Interface edits in a minibinder directed at a RelE/ParE family toxin

The binder covered a helical face and an adjoining strand of its target, a RelE/ParE family toxin from a type II toxin-antitoxin system of Alphaproteobacteria. All structures and changes in binding were computed, not measured.

Target sequence: MKRTVRLTQTARRDLLRLEDFLAEKSPEAANRAMNALSGALLSLGEHAERGRPAQEPGLRQINVPFGNSGYVIRYRIGPSAVVVTRVKHARER

Starting binder, 67 residues: SKAFERAIKTTMDKRAAANELAKTKDGKIKRAARTLMMKLFRRLVEIFWKNNEQIAKEAAENGESDQ

Backbone model:
């Protein structure tokens, strides 16, 4: 099923923070990570049901592998949109 | 919907082209390409976020609410 993908303001801030953090350490790593995240975000439009249930009721999550760890995208599936609510490094609380 | 998909694809294509330029050995061109890639990622984030705002605005104008 195809849905548009949108972000909450919190998810937007999460993505920008992750990009800034990585770019300060390694611009090459930041670019590769942002490629992986962009692809994963777009994929939720067609494949949102592949995510596993998150701790919060009604939310799902997918892992985005990157290097030795990766990222977690947390989202909910709405009637016409997938709404991404958080994006975190896999080791973040 | 089609405009959203087109905007995402266009931005990802531009980012891929900038990534190819970033492989150059010319340091000034390499840095410029990396700067462009970061700018294009921020644009992708804004497209995803603005789509949310636009859907909410349209729903409000039509008497619907978007959660």
């Amino acid at each position: 099923m195809k849905r548009t993908v949108r972000l909450t303001q919190t998810a937007r801030r999460d993505l920008l923070r992750l990009e800034d953090f990585l770019a300060e350490k390694s611009p090459e790593a930041a670019n590769r990570a942002m490629n992986a995240l962009s692809g994963a975000l777009l994929s939720l439009g067609e494949h949102a049901e592949r995510g596993r249930p998150a701790q919060e009721p009604g939310l799902r999550q997918i892992n985005v592998p990157f290097g030795n760890s990766g990222y977690v995208i947390r989202y909910r599936i709405g009637p016409s949109a997938v709404v991404v609510t958080r994006v975190k490094h896999a080791r973040e609380r | 919907s089609k405009a959203f998909e087109r905007a995402i694809k266009t931005t990802m294509d531009k980012r891929a082209a900038a990534n190819e330029l970033a492989k150059t050995k010319d340091g000034k061109i390499k840095r410029a390409a990396r700067t462009l890639m970061m700018k294009l990622f921020r644009r992708l984030v804004e497209i995803f976020w603005k789509n949310n705002e636009q859907i909410a605005k349209e729903a409000a104008e039509n008497g619907e609410s978007d959660q």

The binder's second helix lay against target residues including the nonpolar L7, L15 and L16 and the charged R12, E19 and D20. Its first helix reached target N31, N35 and L42, and its third began beside the strand at target R6. Each trial edited the parent sequence, meaning the best design up to that point.

The binder bearing F48L was predicted to engage the target far more tightly than the starting design. In the second helix, F48 had rested against target V5, L7 and L41. Leucine kept the L7 contact and added a hydrogen bond between the two backbones there, suggesting that a smaller side chain let the helix settle closer to the strand. Binder M12 also reached target L42, while binder E5 lost its salt bridge to target K2. The edit was carried forward.

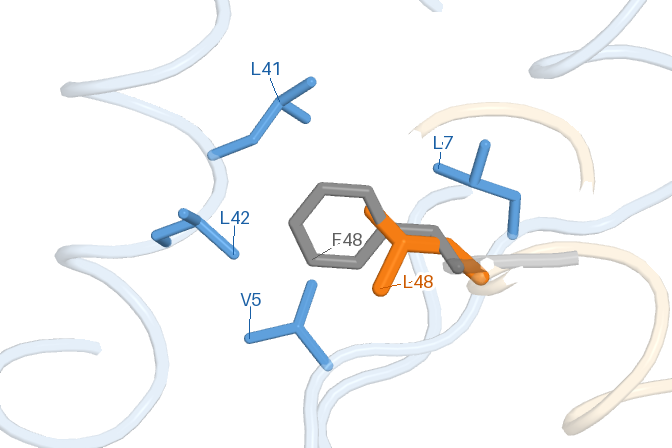
F48L beside target V5, L7, L41 and L42, with the old side chain in gray, the new one in orange and target residues in blue. In every panel, a dashed line is a polar contact in that particular model; the description keeps to bonds found in a majority of the models.

The R34N/R42F variant, modelled in complex with the target, appeared to be a much weaker binder than the parent sequence. Both edits removed salt bridges from the second helix. N34 traded the pairing with target E28 for hydrogen bonds to N31, and F42 still touched target L16 and E19 but could not pair with E19 and D20. Lost charge complementarity was a plausible cause, although neither edit was isolated.

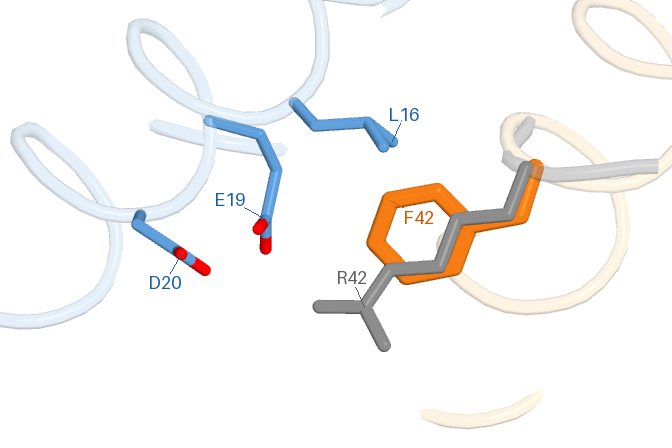
R42F with target L16, E19 and D20.

With M12Y/N52V applied, predicted binding was greatly reduced. In the first helix, tyrosine kept methionine's contact with target L42 but not with S38. In the third, valine gave up N52's hydrogen bond to the target L7 backbone and made no lasting contact. The bulky ring, the branched valine or both may have fitted poorly.

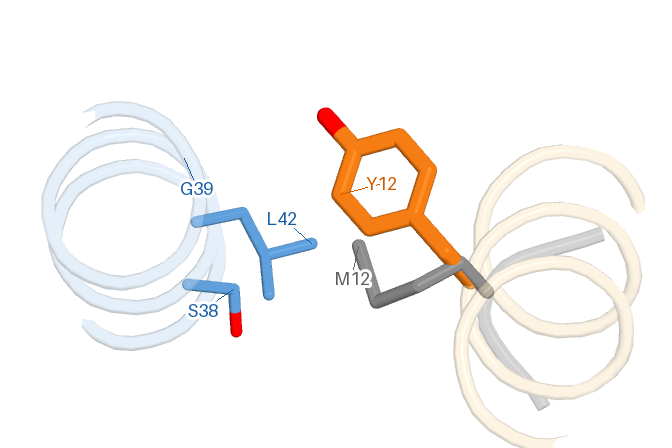
M12Y with target S38, G39 and L42.

The computed affinity for M37H marked a decline from the parent sequence. Histidine, in the second helix, lay against target N31 as methionine had and added a hydrogen bond to target N35. The contacts did not explain the decline.

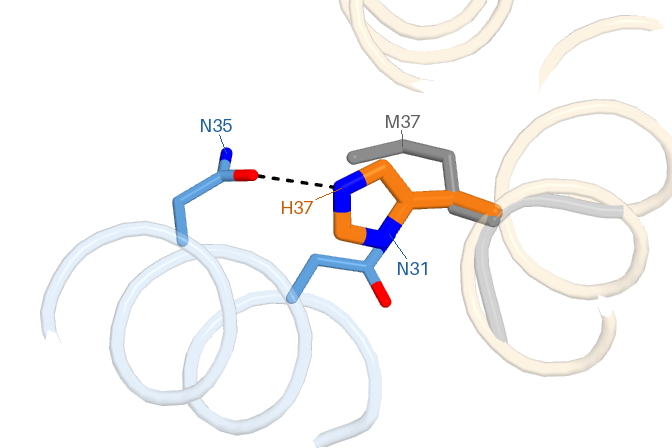
M37H beside target N31 and N35.

The binder bearing N52A was expected to hold the target about as tightly as the parent sequence. Alanine still touched target R6 but lost both the packing and the hydrogen bond to L7. That bond seemed dispensable, or was offset by new contacts from binder L44 and I55 to target S38 and T4, respectively. The edit was not retained.

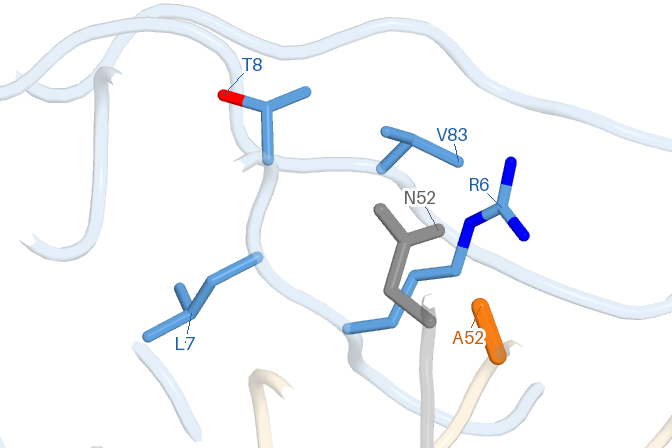
N52A with target R6, L7, T8 and V83.

Modelled with the target, the L44G variant seemed a weaker binder. L44 had only grazed target S38, and glycine made no stable contact. Binder M12 and W49 also lost touch with target S38 and L7, respectively. Glycine's flexibility may have loosened the second helix and disturbed the packing around it.

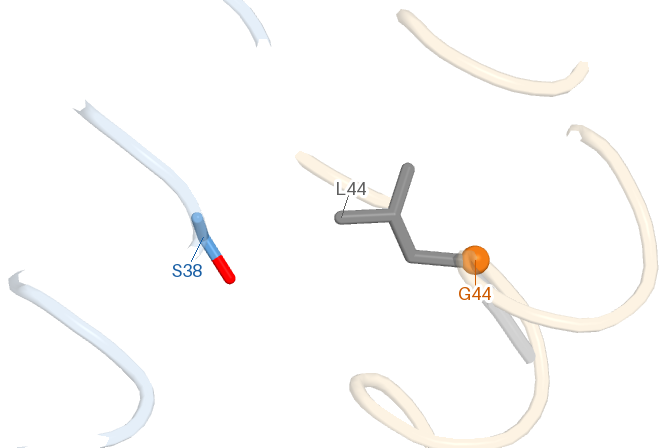
L44G near target S38.

With I55E applied, computed binding was essentially maintained. In the third helix, glutamate preserved isoleucine's packing against target R6 and added a salt bridge to it. The cost of taking charged groups out of water may have cancelled that attraction, and the parent sequence stood.

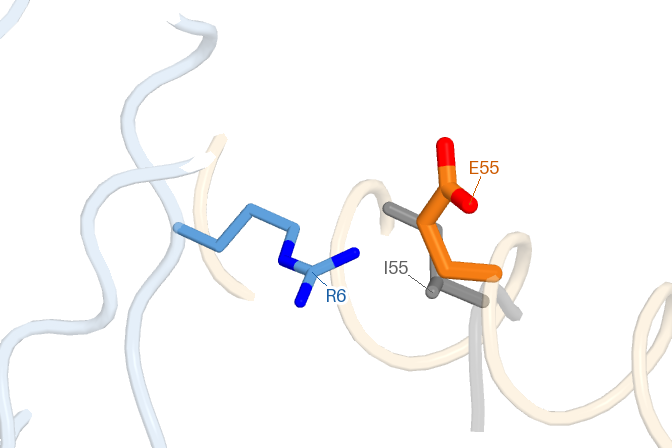
I55E beside target R6.

Predicted affinity for M38N showed no real departure from the parent sequence. Methionine, in the second helix, had lain against target E19 and A23, whereas asparagine hydrogen-bonded to E19. The methionine packing apparently contributed little or was replaceable. The edit was not kept.

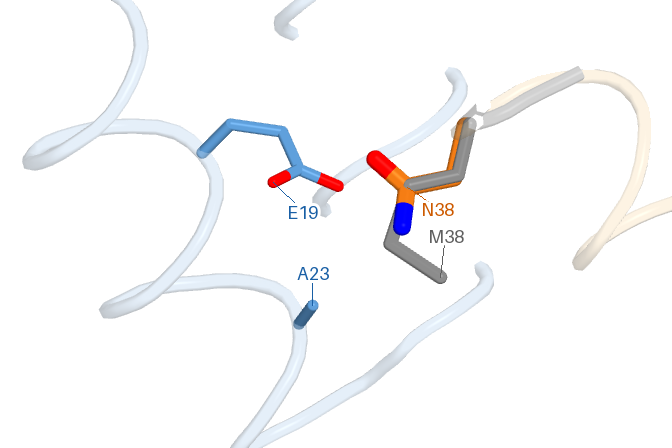
M38N with target E19 and A23.

The binder bearing R34Y/R42K was predicted to engage the target more tightly than the parent sequence. Y34 gave up the salt bridge to target E28 but lay against P27 and E28 and made a backbone hydrogen bond to N31. K42 preserved arginine's contact with target L16 and its salt bridges to E19 and D20, and binder V45 also reached L16. Broader packing with the charge at 42 intact may explain the gain. Both edits were carried forward.

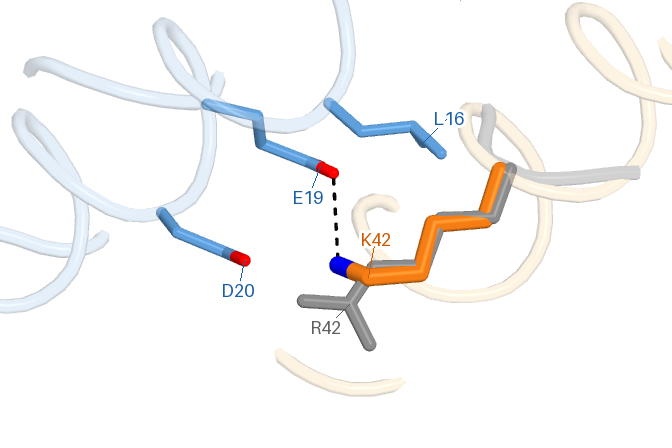
R42K with target L16, E19 and D20.

In the modelled complex, R15K/N51R appeared to bind more weakly than the new parent sequence. K15, in the first helix, kept the hydrogen bond to target N35 but lost the one to the N31 backbone, perhaps because lysine cannot span partners as arginine's broad tip can. In the loop after the second helix, R51 replaced a glancing contact with target R6 by packing against T4 and R6 and bonding to the V5 backbone. Nearby, however, binder L48 and W49 lost contact with target L42 and L7, respectively, so either edit could have been responsible.

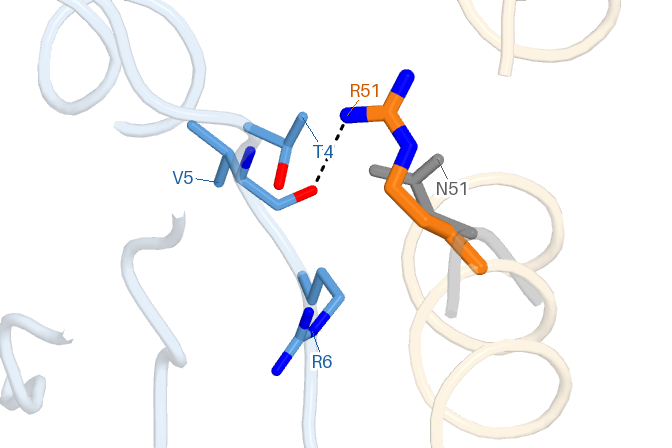
N51R with target T4, V5 and R6.

With N19T/M38N applied, predicted binding fell sharply. Position 19, in the first helix, only brushed target N35 before and after. N38 again hydrogen-bonded to target E19, and binder Y34 lost its backbone bond to target N31. The earlier tolerance of M38N cast suspicion on threonine, a poor helix former, but that trial had a different parent sequence, and the contacts did not account for so large a fall.

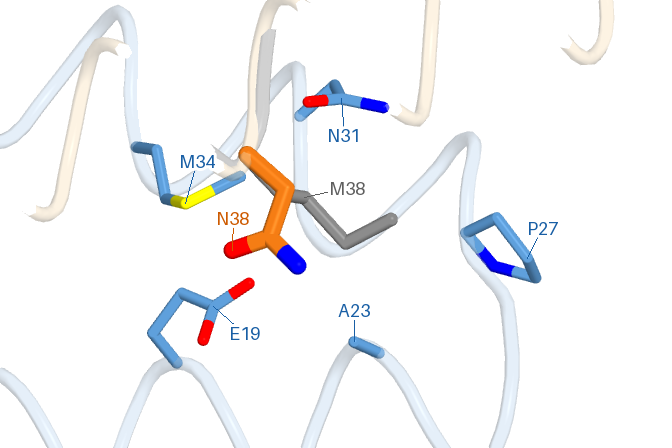
M38N with target E19, A23, P27, N31 and M34.

The computed affinity for M37L/K39P was below that of the parent sequence. Leucine preserved the contact with target N31, and position 39 had no steady partner in either form. Binder N19 gained hydrogen bonds to target N31 and N35, while binder R15 and Y34 lost theirs to N31. Proline lacks the amide hydrogen needed within a helix and may have distorted the second one.

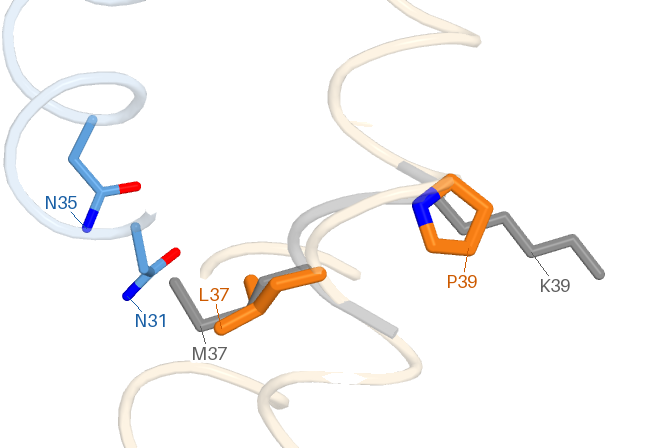
M37L/K39P with target N31 and N35.

The binder bearing V45M/N51S was predicted to hold the target far less tightly than the parent sequence. V45, in the second helix, had nestled among target L7, R12, L15 and L16. The longer methionine reached L41 but left R12 and L16, while S51 skimmed target R6 as asparagine had. A poorer fit at 45 seemed the likelier cause, though it was not tested alone.

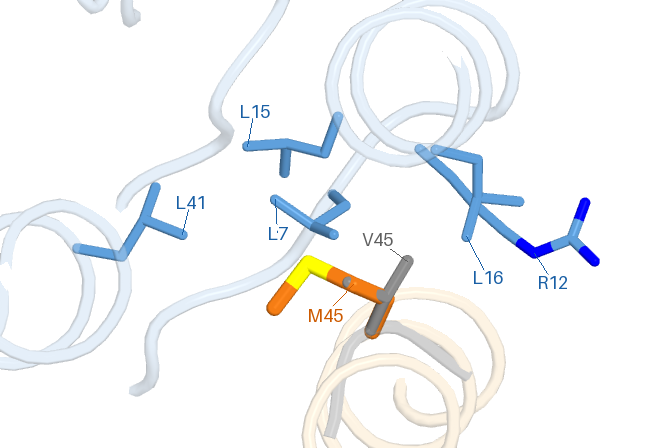
V45M among target L7, R12, L15, L16 and L41.

The V45W/L48Y variant, once modelled, was seemingly a far weaker binder. It could not be placed reliably on the target, so its contacts were unknown. V45 and L48 had both fitted against target L7, and two large aromatic rings probably could not be accommodated there.

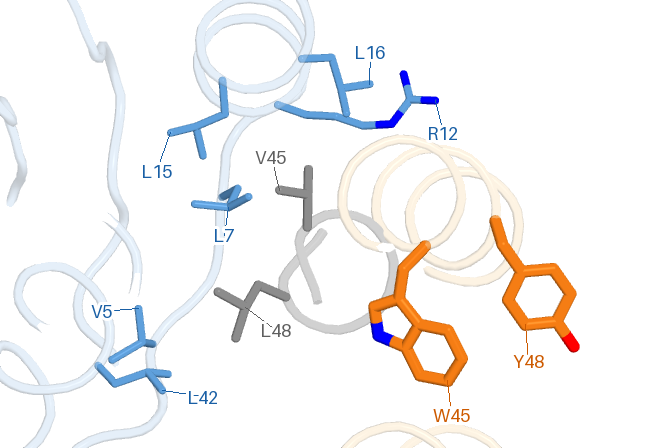
V45W/L48Y laid onto the parent's pose, with target V5, L7, R12, L15, L16 and L42.

With M37L/M38A applied, binding was expected to stay about the same. L37 still met target N31, while A38 scarcely reached target E19. The hydrogen bonds around target N31 shifted as they had with M37L/K39P, which pointed to proline as the likelier liability in that trial. Neither edit was retained.

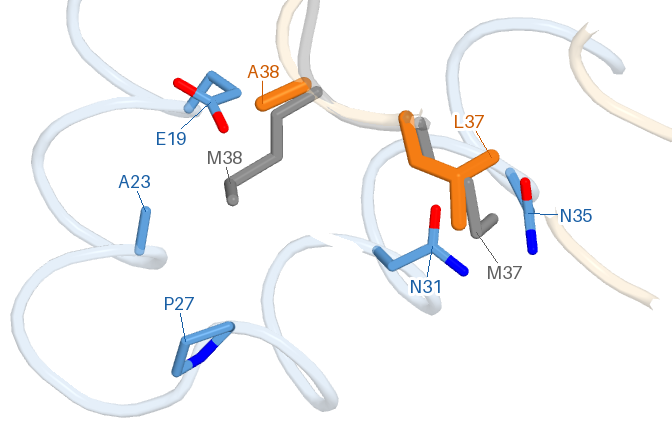
M37L/M38A with target E19, A23, P27, N31 and N35.

Predicted affinity for M38V/L44G showed a large decline from the parent sequence. Valine maintained the contact with target E19, and glycine lost the light touch on target S38. In the first helix, I8, M12 and R15 lost contacts with target L42, S38 and N31, respectively. L44G had already been unfavorable alone, and a branched valine may have further unsettled the second helix.

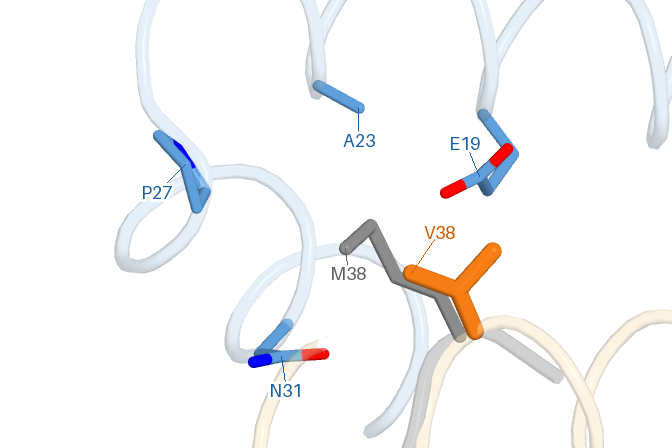
M38V with target E19, A23, P27 and N31.

The binder bearing N51G/N52P was predicted to engage the target more tightly than the parent sequence. G51 remained at the fringe of target R6, while P52 extended the packing from R6 to T4. The backbones of binder L48 and W49 gained hydrogen bonds to target R6. A flexible glycine followed by a proline, which suits the start of a helix, may have shaped the turn to fit the strand. The pair was carried forward.

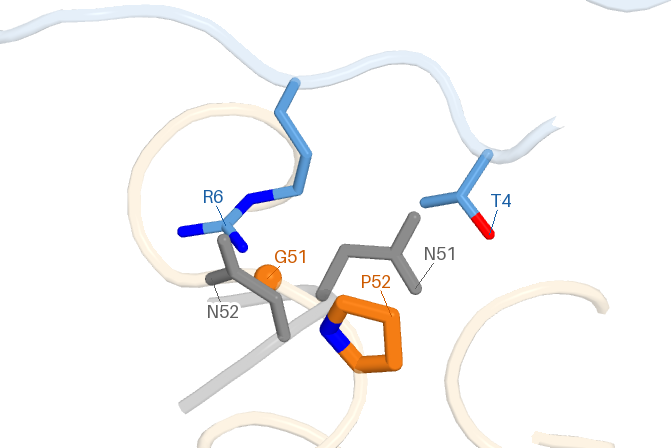
N51G/N52P with target T4 and R6, the old binder laid onto the new pose.

The modelled N19D/W49Q variant seemed no different as a binder and was not kept. D19 turned a marginal contact with target N35 into a hydrogen bond. Q49 retained tryptophan's backbone bond to target R6 and its contacts with L7 and R12, and added Q9, although binder V45 lost target L16. An aromatic ring at 49 appeared unnecessary in this combination.

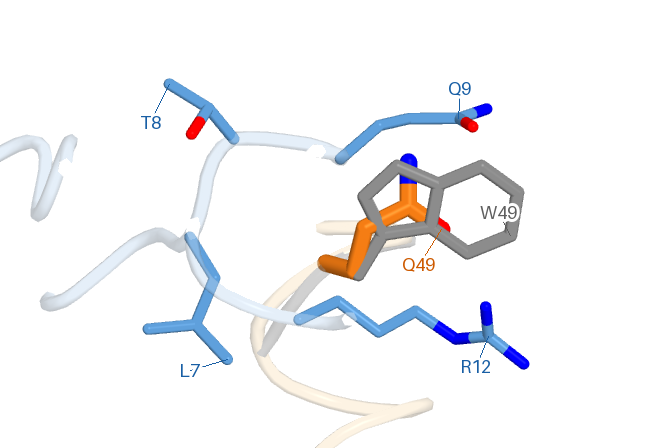
W49Q with target L7, T8, Q9 and R12.

With E5D/E46Q applied, predicted binding was maintained, and the parent sequence stood. Position 5, in the first helix, had no lasting target contact either way. In the second helix, Q46 lost glutamate's salt bridge to target R12, suggesting that this pairing added little.

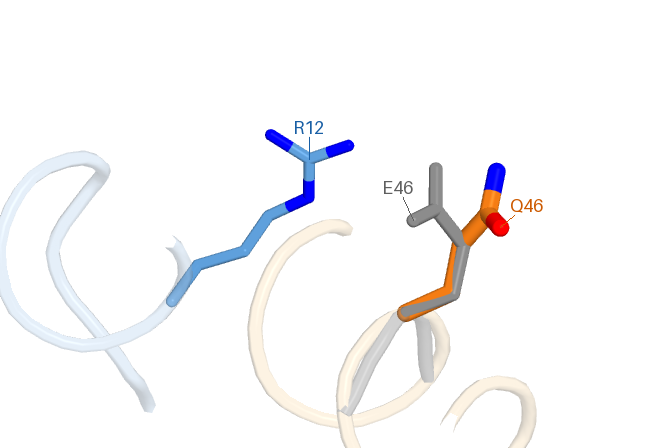
E46Q near target R12.

The best design overall combined F48L, R34Y/R42K and N51G/N52P. Its interface was modelled with confidence, and it was predicted to bind far better than the starting design.

Final sequence: SKAFERAIKTTMDKRAAANELAKTKDGKIKRAAYTLMMKLFKRLVEILWKGPEQIAKEAAENGESDQ

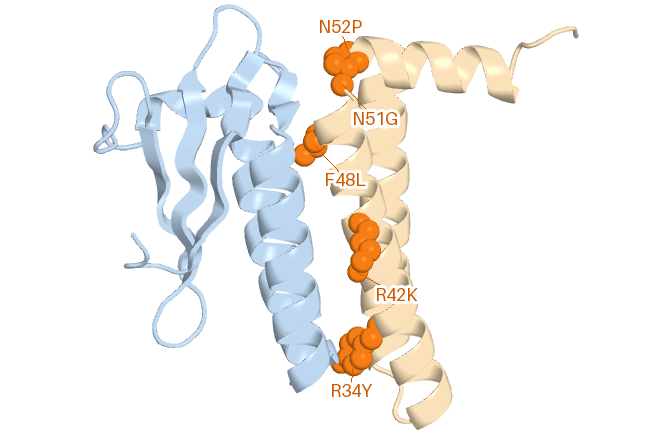
The final complex, with the target in pale blue, the binder in pale orange and side chains that differ from the start as orange spheres.

The predictions favored a binder whose second helix carried compact nonpolar side chains at 45 and 48, with valine among target L7, L15 and L16 and leucine allowing a backbone bond to the strand. Binder F41, never varied, extended this packing to target L15, E19 and M34. Edits made in pairs supported a positive charge at 42 facing target E19 and D20, tyrosine at 34 against target P27 and E28, arginine at 15 spanning target N31 and N35, and a glycine-proline turn at 51 and 52 beside target T4 and R6. Position 38 tolerated a small or polar residue in some variants, and salt bridges from 46 or 55 offered no evident advantage. The predictions argued against bulky residues at 45 and 48, histidine at 37, and glycine or proline within the second helix, even at positions that hardly touched the target.